Fitting a nanobody to a Variovorax DUF1488 protein

The target was a DUF1488 family protein from an unclassified Variovorax bacterium. The modeled site lay mostly on its helices, with a few loop residues alongside, and mixed hydrophobic side chains with polar and charged ones.

Target sequence: MAQAIYCFDTATVRFPIYPDGHTRVIAEIGEDPLRDLFGASGGGDSLVAAYVRNAAVIDERALELHRRGARPVLLETQDFALSRPKTPTERFARPGTAVACS

Starting nanobody: EVQLVESGGGVVQPGGSLRLSCVASRIDYSIKLMAWYRQTPGNQRDWLATIFSSGGLNYADSVKGRFTVSRDNAKNTVYLQMNSLRPEDTALYYCRDPILGYWGQGTLVTVSS

Folding the sequences together gives this model.
């Protein structure tokens, strides 16, 4: 997905996924997996670039979490360690005004 | 506590090959997710590759096509096969468990003509 942004307030890259090909759902990935697994080396631009370069892997994992009921869909490093989905994070879909990014 | 031990470094001519190993020290620890890095003096460690628990692989553009990561679960070992080595591949090579944050001590690879 080409329309990803870095959100300073949450320290995540937010990106859209389309579970049914039509419905837009916003997922997030933390800085740690982007740096530790996907080679990001700097600030927000580098983090977004790491997402874009690896979107196939990251989107697929986010879709899996969404299919298993995770709300919000937030990817951390441990979410890439297992082939089976983890228990969703404690955050439900109210990350502040959720769509606001600095 | 887990210790990661890299080995297999050495001196090789350009165009040569080396295979690095990363072994976890505890028998009750299974390597699930592992990343390889390298570092030259005065620089940050550069990410090279990740092997996922599924067996999936991701490589930095600078090494794609020349380096291959593999895993032997029976030996609790991850390998980095380095082919077509170049002088710019000279570095200290590290493996890392990204979940627990453990680093190995590094193994030196020198590619010199």

All structures here were computed, and every verdict on binding is a prediction from a modeled interface score, not a measurement. Numbering runs sequentially along each chain, without an antibody scheme. Every change was made in the binder, a 113-residue nanobody with three binding loops, CDR1 to CDR3. At the outset it could not be placed reliably on the target.

Round 1 tried p.Phe52Arg in CDR2, where the phenylalanine had no dependable contacts to lose. Trading its ring for a positive charge was predicted to be harmful. The binder's position remained uncertain, so contacts offered no explanation.

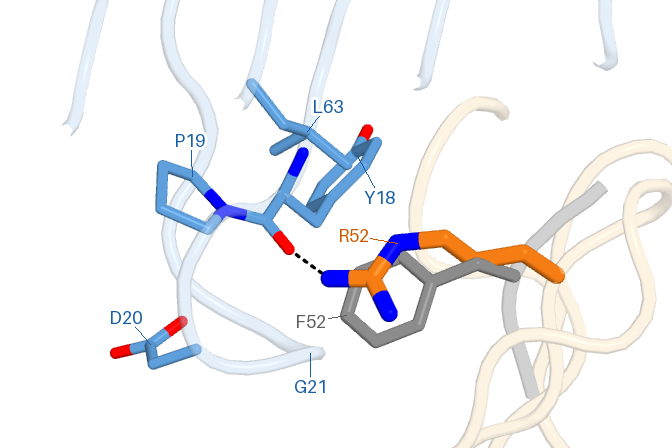
The p.Phe52Arg change, with the old binder overlaid on the new pose, the old side chain gray, the new one orange, and target Tyr18, Pro19, Asp20 and Leu63 blue. Each close-up shows one of several predicted models, with close polar atoms joined by dashes; only those that persist from model to model count as bonds in the text.

Round 2 returned to the start and combined p.Ala35Val in CDR1, p.Thr50Asn in CDR2 and p.Pro98Asp in CDR3, none of which had established partners. The result was inferior by the score. It too lacked a settled position, and no single change could be blamed.

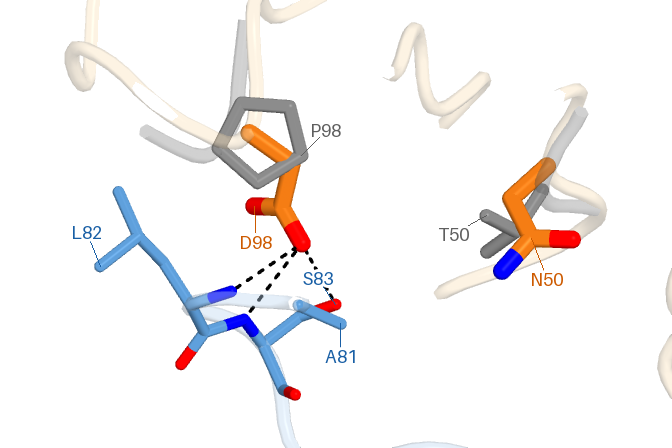
The p.Pro98Asp and p.Thr50Asn changes with target Ala81, Leu82 and Ser83, the old binder overlaid on the new pose.

Round 3 made p.Ser54Asp in CDR2, replacing a serine with no assignable contacts. This was predicted to be advantageous, and the variant became the current lead. The binder now took a definite position, with Asp54 resting against target Arg84 and forming a salt bridge to it. That pairing of opposite charges probably helped anchor the loop.

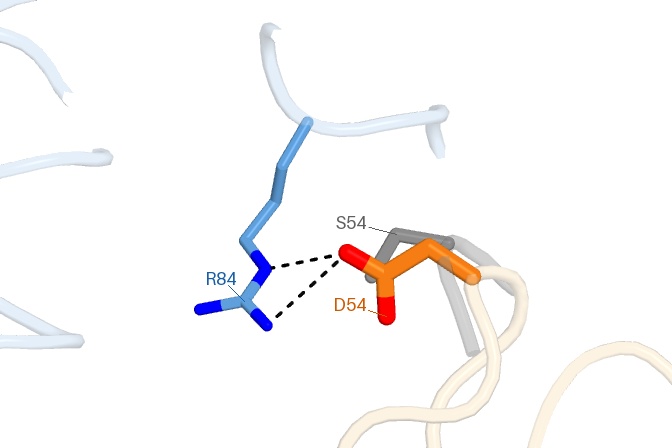
The p.Ser54Asp change with target Arg84.

Round 4 tested p.Arg96His in CDR3, where the arginine formed a salt bridge with target Asp36. The change was predicted to be damaging, and the binder's placement became unreliable. Histidine is shorter and mostly uncharged at neutral pH, so it was probably a poor partner for the aspartate.

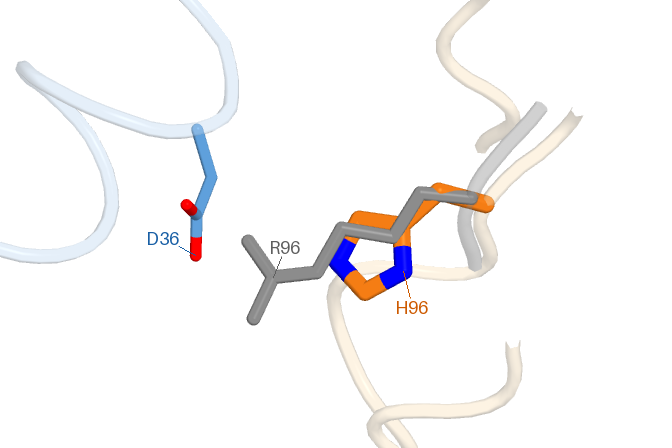
The p.Arg96His change with target Asp36.

Round 5 brought p.Leu33Asp to CDR1, where the leucine lay against target Leu37, Phe80 and Ala81. By the score, the variant was far inferior to the current lead. No convincing complex emerged, plausibly because a charged group gives up its water on entering a hydrophobic patch and gets little back.

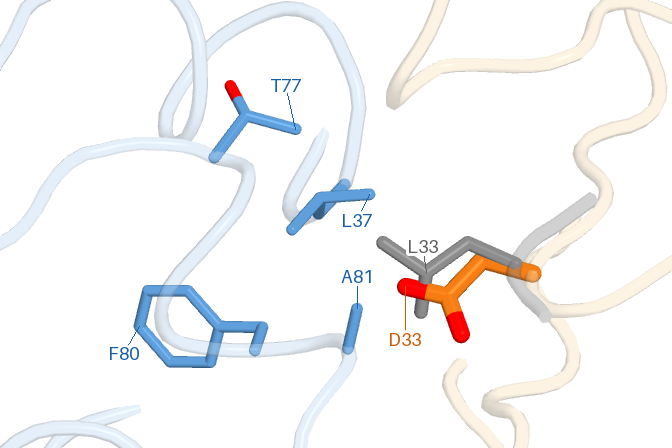
The p.Leu33Asp variant overlaid on the earlier pose, with target Leu37, Thr77, Phe80 and Ala81.

Round 6 joined p.Phe52Leu, p.Asp54Thr and p.Tyr59Trp in CDR2. Binder Phe52 had touched target Leu37, Phe38 and Phe80, Asp54 had paired with target Arg84, and Tyr59 had no consistent partner. The set was predicted to be harmful and left the binding position unresolved. Losing the negative charge was one possible cause, though the changes were not separated.

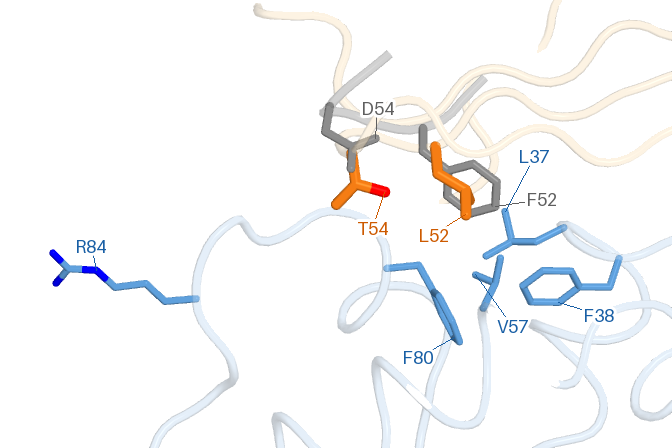
The p.Phe52Leu and p.Asp54Thr changes with target Leu37, Phe38, Phe80 and Arg84.

Round 7 applied p.Ile99Val to a CDR3 residue that only grazed target Thr77 and Ala81. It was predicted to be tolerated, with essentially no difference, and the current lead stayed. The valine sat against target Thr77 and Gln78, while binder Tyr37 gained a hydrogen bond to the backbone of target Asp36. The contacts did not explain why these additions brought no benefit.

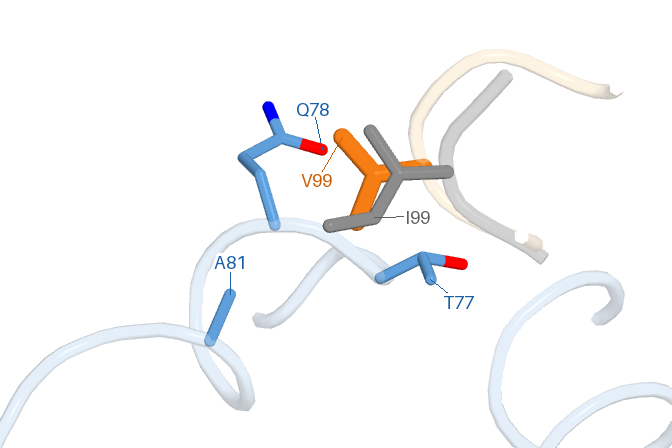
The p.Ile99Val change with target Thr77, Gln78 and Ala81.

Round 8 combined p.Ala35Asp, p.Asp54Glu and p.Tyr59Trp. In the binder, Ala35 had brushed target Asp36, Asp54 had held target Arg84, and Tyr59 had made no lasting contact. Together they were predicted to be very damaging, and the binder could no longer be placed. Repulsion from target Asp36 or the glutamate's extra length might have contributed, but neither was tested alone.

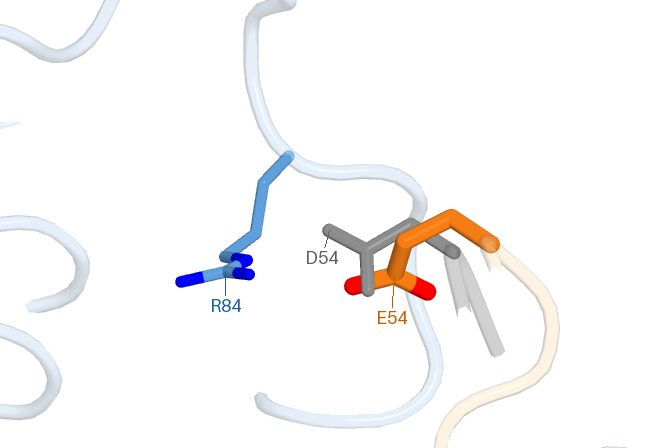
The p.Asp54Glu change with target Arg84, the variant overlaid on the earlier pose.

Round 9 tried p.Leu33Val at the leucine facing target Leu37, Phe80 and Ala81. This variant was inferior by the score and had no dependable position. Valine is hydrophobic but shorter, which suggested that reach mattered here as well as chemistry.

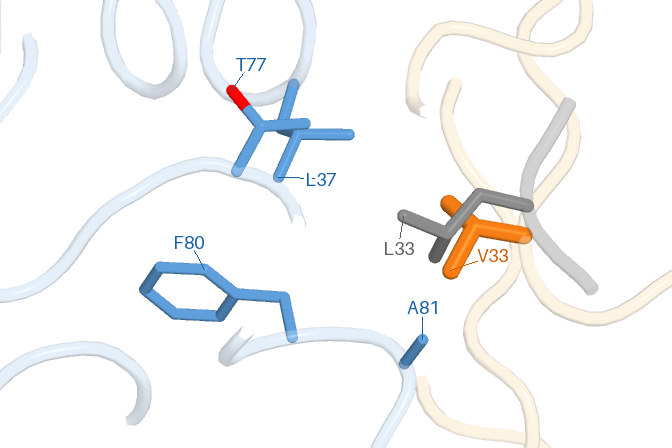
The p.Leu33Val change with target Leu37, Thr77, Phe80 and Ala81.

Round 10 made p.Asp54Val alone, replacing the partner of target Arg84. It was predicted to be harmful, and the complex became uncertain. Like the original serine, valine cannot form a salt bridge, consistent with a need for negative charge here.

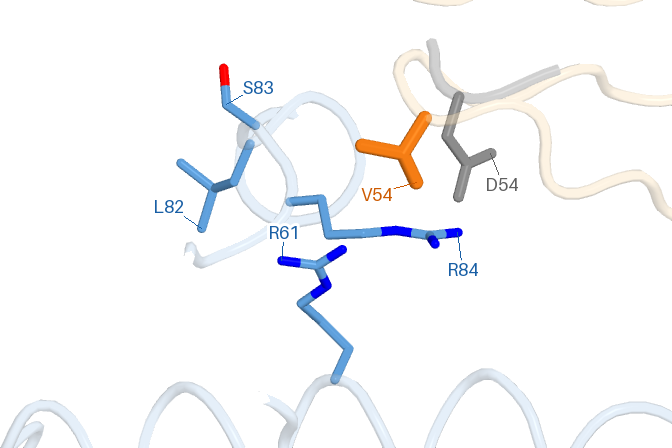
The p.Asp54Val change with target Arg61, Leu82, Ser83 and Arg84.

Round 11 tested p.Asn58Val in CDR2, where the asparagine was hydrogen bonded to target Asn54. Superior by the score, this variant became the current lead. The valine settled against target Phe38, while binder Asp54 lost its close packing with target Arg84. Covering an aromatic ring was apparently worth more than a hydrogen bond that water could also supply.

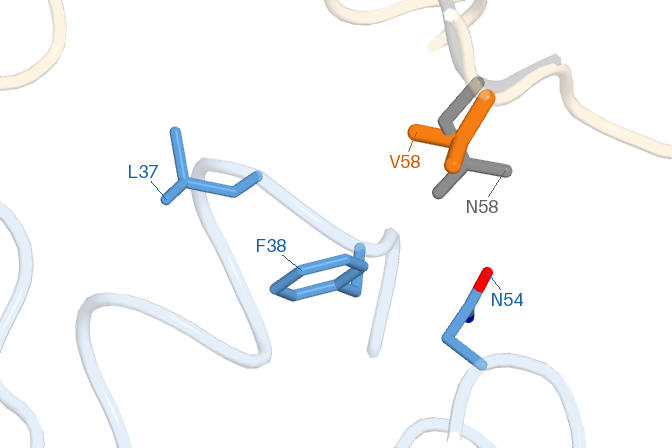
The p.Asn58Val change with target Leu37, Phe38 and Asn54.

Round 12 introduced p.Thr50Glu. The threonine had both touched target Leu37 and hydrogen bonded to its backbone. The change was predicted to be severely harmful, with no reliable placement. A long, charged side chain probably fitted badly, and ionized glutamate cannot donate a hydrogen bond as threonine can.

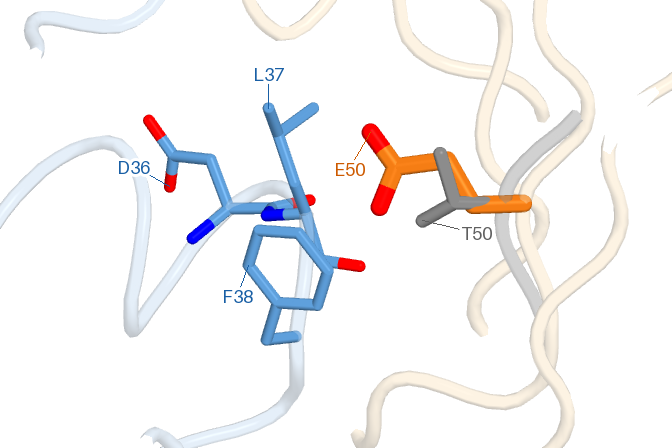
The p.Thr50Glu variant overlaid on the earlier pose, with target Asp36, Leu37 and Phe38.

Round 13 made p.Ser53Gly in CDR2, where the serine lightly touched target Phe80, Ala81 and Leu82. It was predicted to be helpful and was carried forward. Binder Gly53 and Asp54 now formed backbone-to-backbone hydrogen bonds with target Phe80 and Leu82, respectively, and binder Leu33 reached target Thr77. Glycine's small size and flexibility probably let the two main chains draw together.

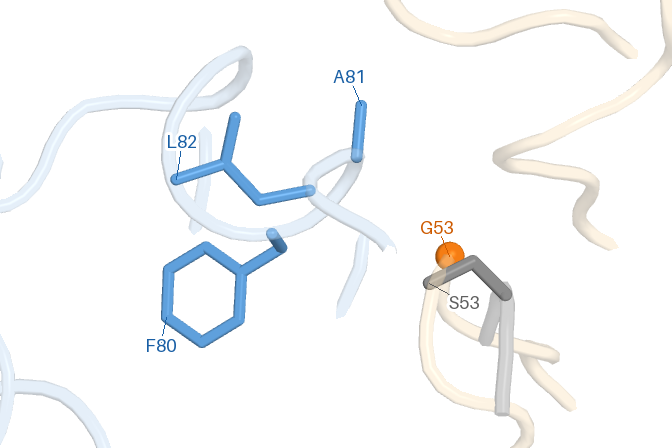
The p.Ser53Gly change with target Phe80, Ala81 and Leu82.

Round 14 revisited p.Leu33Val in the new current lead, whose leucine met target Thr77, Phe80 and Ala81. This time it was far inferior by the score. Valine kept only the contact with target Ala81, and both new backbone bonds disappeared, although binder Ile99 gained packing against target Thr77. The longer leucine seemed to help hold neighboring CDR2 in place.

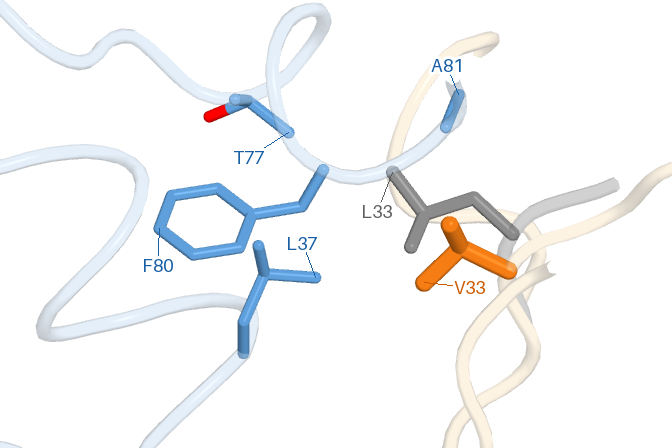
The p.Leu33Val change with target Leu37, Thr77, Phe80 and Ala81.

Round 15 grouped p.Phe52Leu and p.Gly56Thr in CDR2 with p.Ile99Leu in CDR3. The phenylalanine had contacted target Leu37, Phe38, Val57 and Phe80. The glycine had only skimmed target Arg61, and the isoleucine target Thr77, Gln78 and Ala81. The trio was predicted to be advantageous and entered the current lead.

Binder Leu52 retained target Leu37 and Phe80, Thr56 leaned on target Val57, and Leu99 rested on target Thr77 and Gln78, while binder Leu33 lost its contact with that threonine. Packing may have been better shared across the loops, but no one change could take the credit. Since p.Phe52Leu had also appeared in round 6, a rejected combination clearly did not rule out each of its parts.

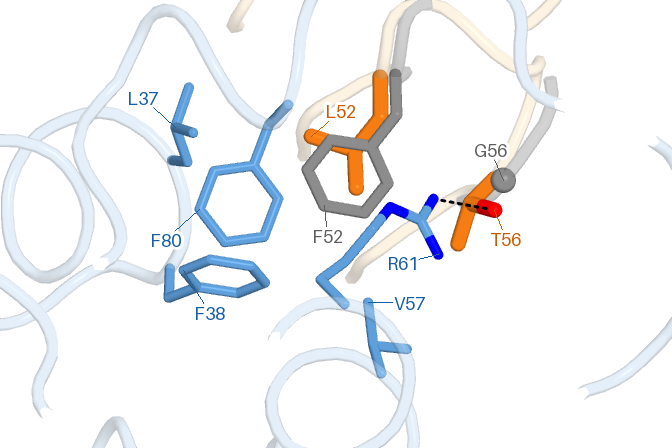
The p.Phe52Leu and p.Gly56Thr changes with target Leu37, Phe38, Val57, Arg61 and Phe80.

Round 16 combined p.Leu33Trp, p.Leu52Val and p.Asp54Asn. Binder Leu33 had touched target Phe80 and Ala81, and Leu52 target Leu37 and Phe80. Binder Asp54 by now formed its salt bridge with target Arg61, alongside its backbone bond to target Leu82. The combination was predicted to be highly damaging and gave no trustworthy complex. Added bulk, shortened reach and lost charge were all possible causes.

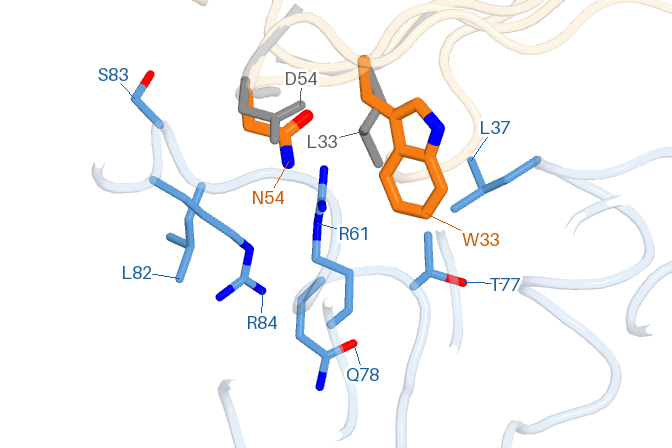
The p.Leu33Trp and p.Asp54Asn changes with target Leu37, Arg61, Thr77, Leu82 and Arg84, the variant overlaid on the earlier pose.

Round 17 tried p.Arg96Lys at the salt bridge to target Asp36. It was predicted to be harmless but about level with the current lead, and was not kept. Lysine preserved the bridge, and binder Thr56 gained a hydrogen bond to target Lys86. Set beside the histidine result, this suggested that either long, positive side chain would serve.

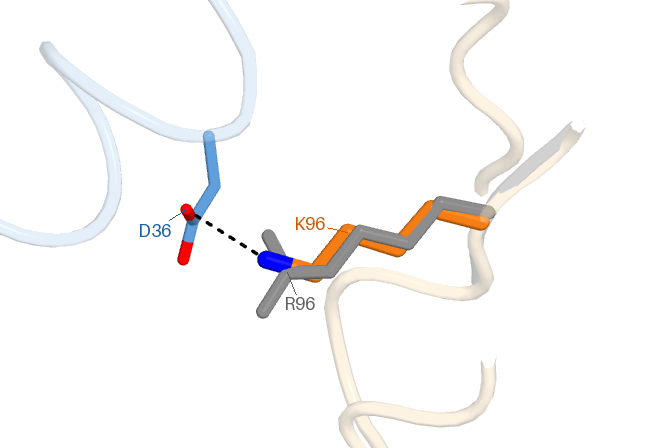
The p.Arg96Lys change with target Asp36.

Round 18 made p.Val58Leu at the contact with target Phe38. The change was predicted to be tolerated, with no real gain, so valine stayed. Leucine met the same ring. Elsewhere, binder Leu33 picked up target Leu37 and Thr77, binder Pro98 picked up target Thr77, and binder Trp47 lost target Leu37. Either hydrophobic side chain seemed adequate at position 58.

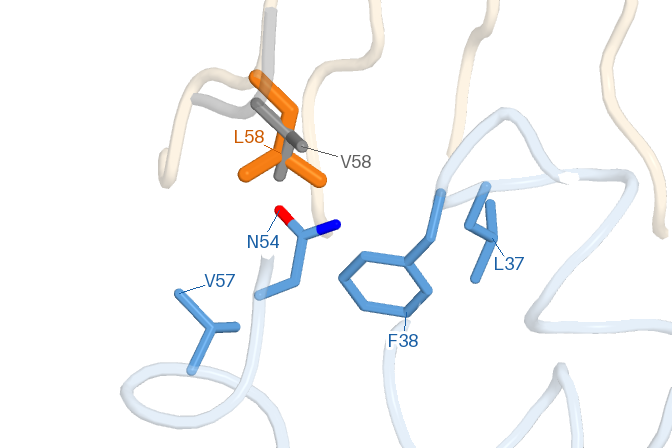
The p.Val58Leu change with target Leu37, Phe38, Asn54 and Val57.

Round 19 brought together p.Thr50Tyr, p.Gly53Tyr and p.Val58Gln. The threonine and glycine had hydrogen bonded to the backbones of target Leu37 and Phe80, respectively, and the valine had covered target Phe38. By the score the variant was far inferior, and its position was unresolved. Two large rings may have crowded the interface, or the polar glutamine may have suited its spot poorly, but their effects could not be separated.

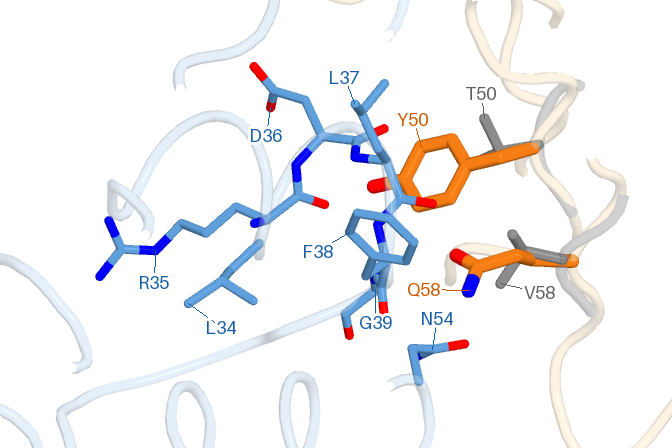
The p.Thr50Tyr and p.Val58Gln changes with target Asp36, Leu37, Phe38 and Asn54, the variant overlaid on the earlier pose.

The best design overall came from round 15 and carried p.Phe52Leu, p.Ser53Gly, p.Ser54Asp, p.Gly56Thr, p.Asn58Val and p.Ile99Leu. It was far superior to the start by the score, and its interface was predicted with confidence.

Final nanobody: EVQLVESGGGVVQPGGSLRLSCVASRIDYSIKLMAWYRQTPGNQRDWLATILGDGTLVYADSVKGRFTVSRDNAKNTVYLQMNSLRPEDTALYYCRDPLLGYWGQGTLVTVSS

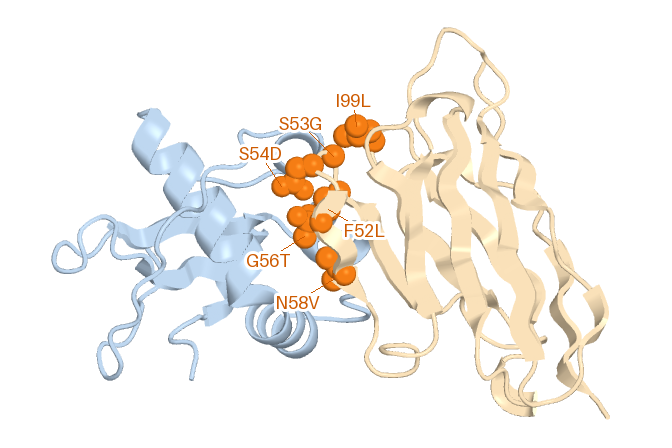
The whole final complex, with the target pale blue, the binder pale orange and the side chains that differ from the start as orange spheres.

The predictions favored a binder that covered the hydrophobic patch of target Leu37, Phe38, Phe80 and Ala81 with nonpolar side chains of suitable length. That meant leucine at binder position 33 and valine or leucine at 58, supported by framework Trp47 and by Lys32 and Pro98. Binder Leu52, Thr56 and Leu99 were favored as a group. Around the patch, the models preferred two charge pairs: aspartate at binder position 54 near target Arg61 and Arg84, and arginine or lysine at 96 facing target Asp36. They also favored small residues where the binder met the target's backbone, with Thr50 supplying a hydrogen bond and Gly53 apparently making room for two more.

The predictions weighed against shortening or charging binder Leu33, putting glutamate at position 50, and removing the charge at 54 or 96. Large aromatic residues at 33, 50 and 53 also looked risky, although they were tested only alongside other changes.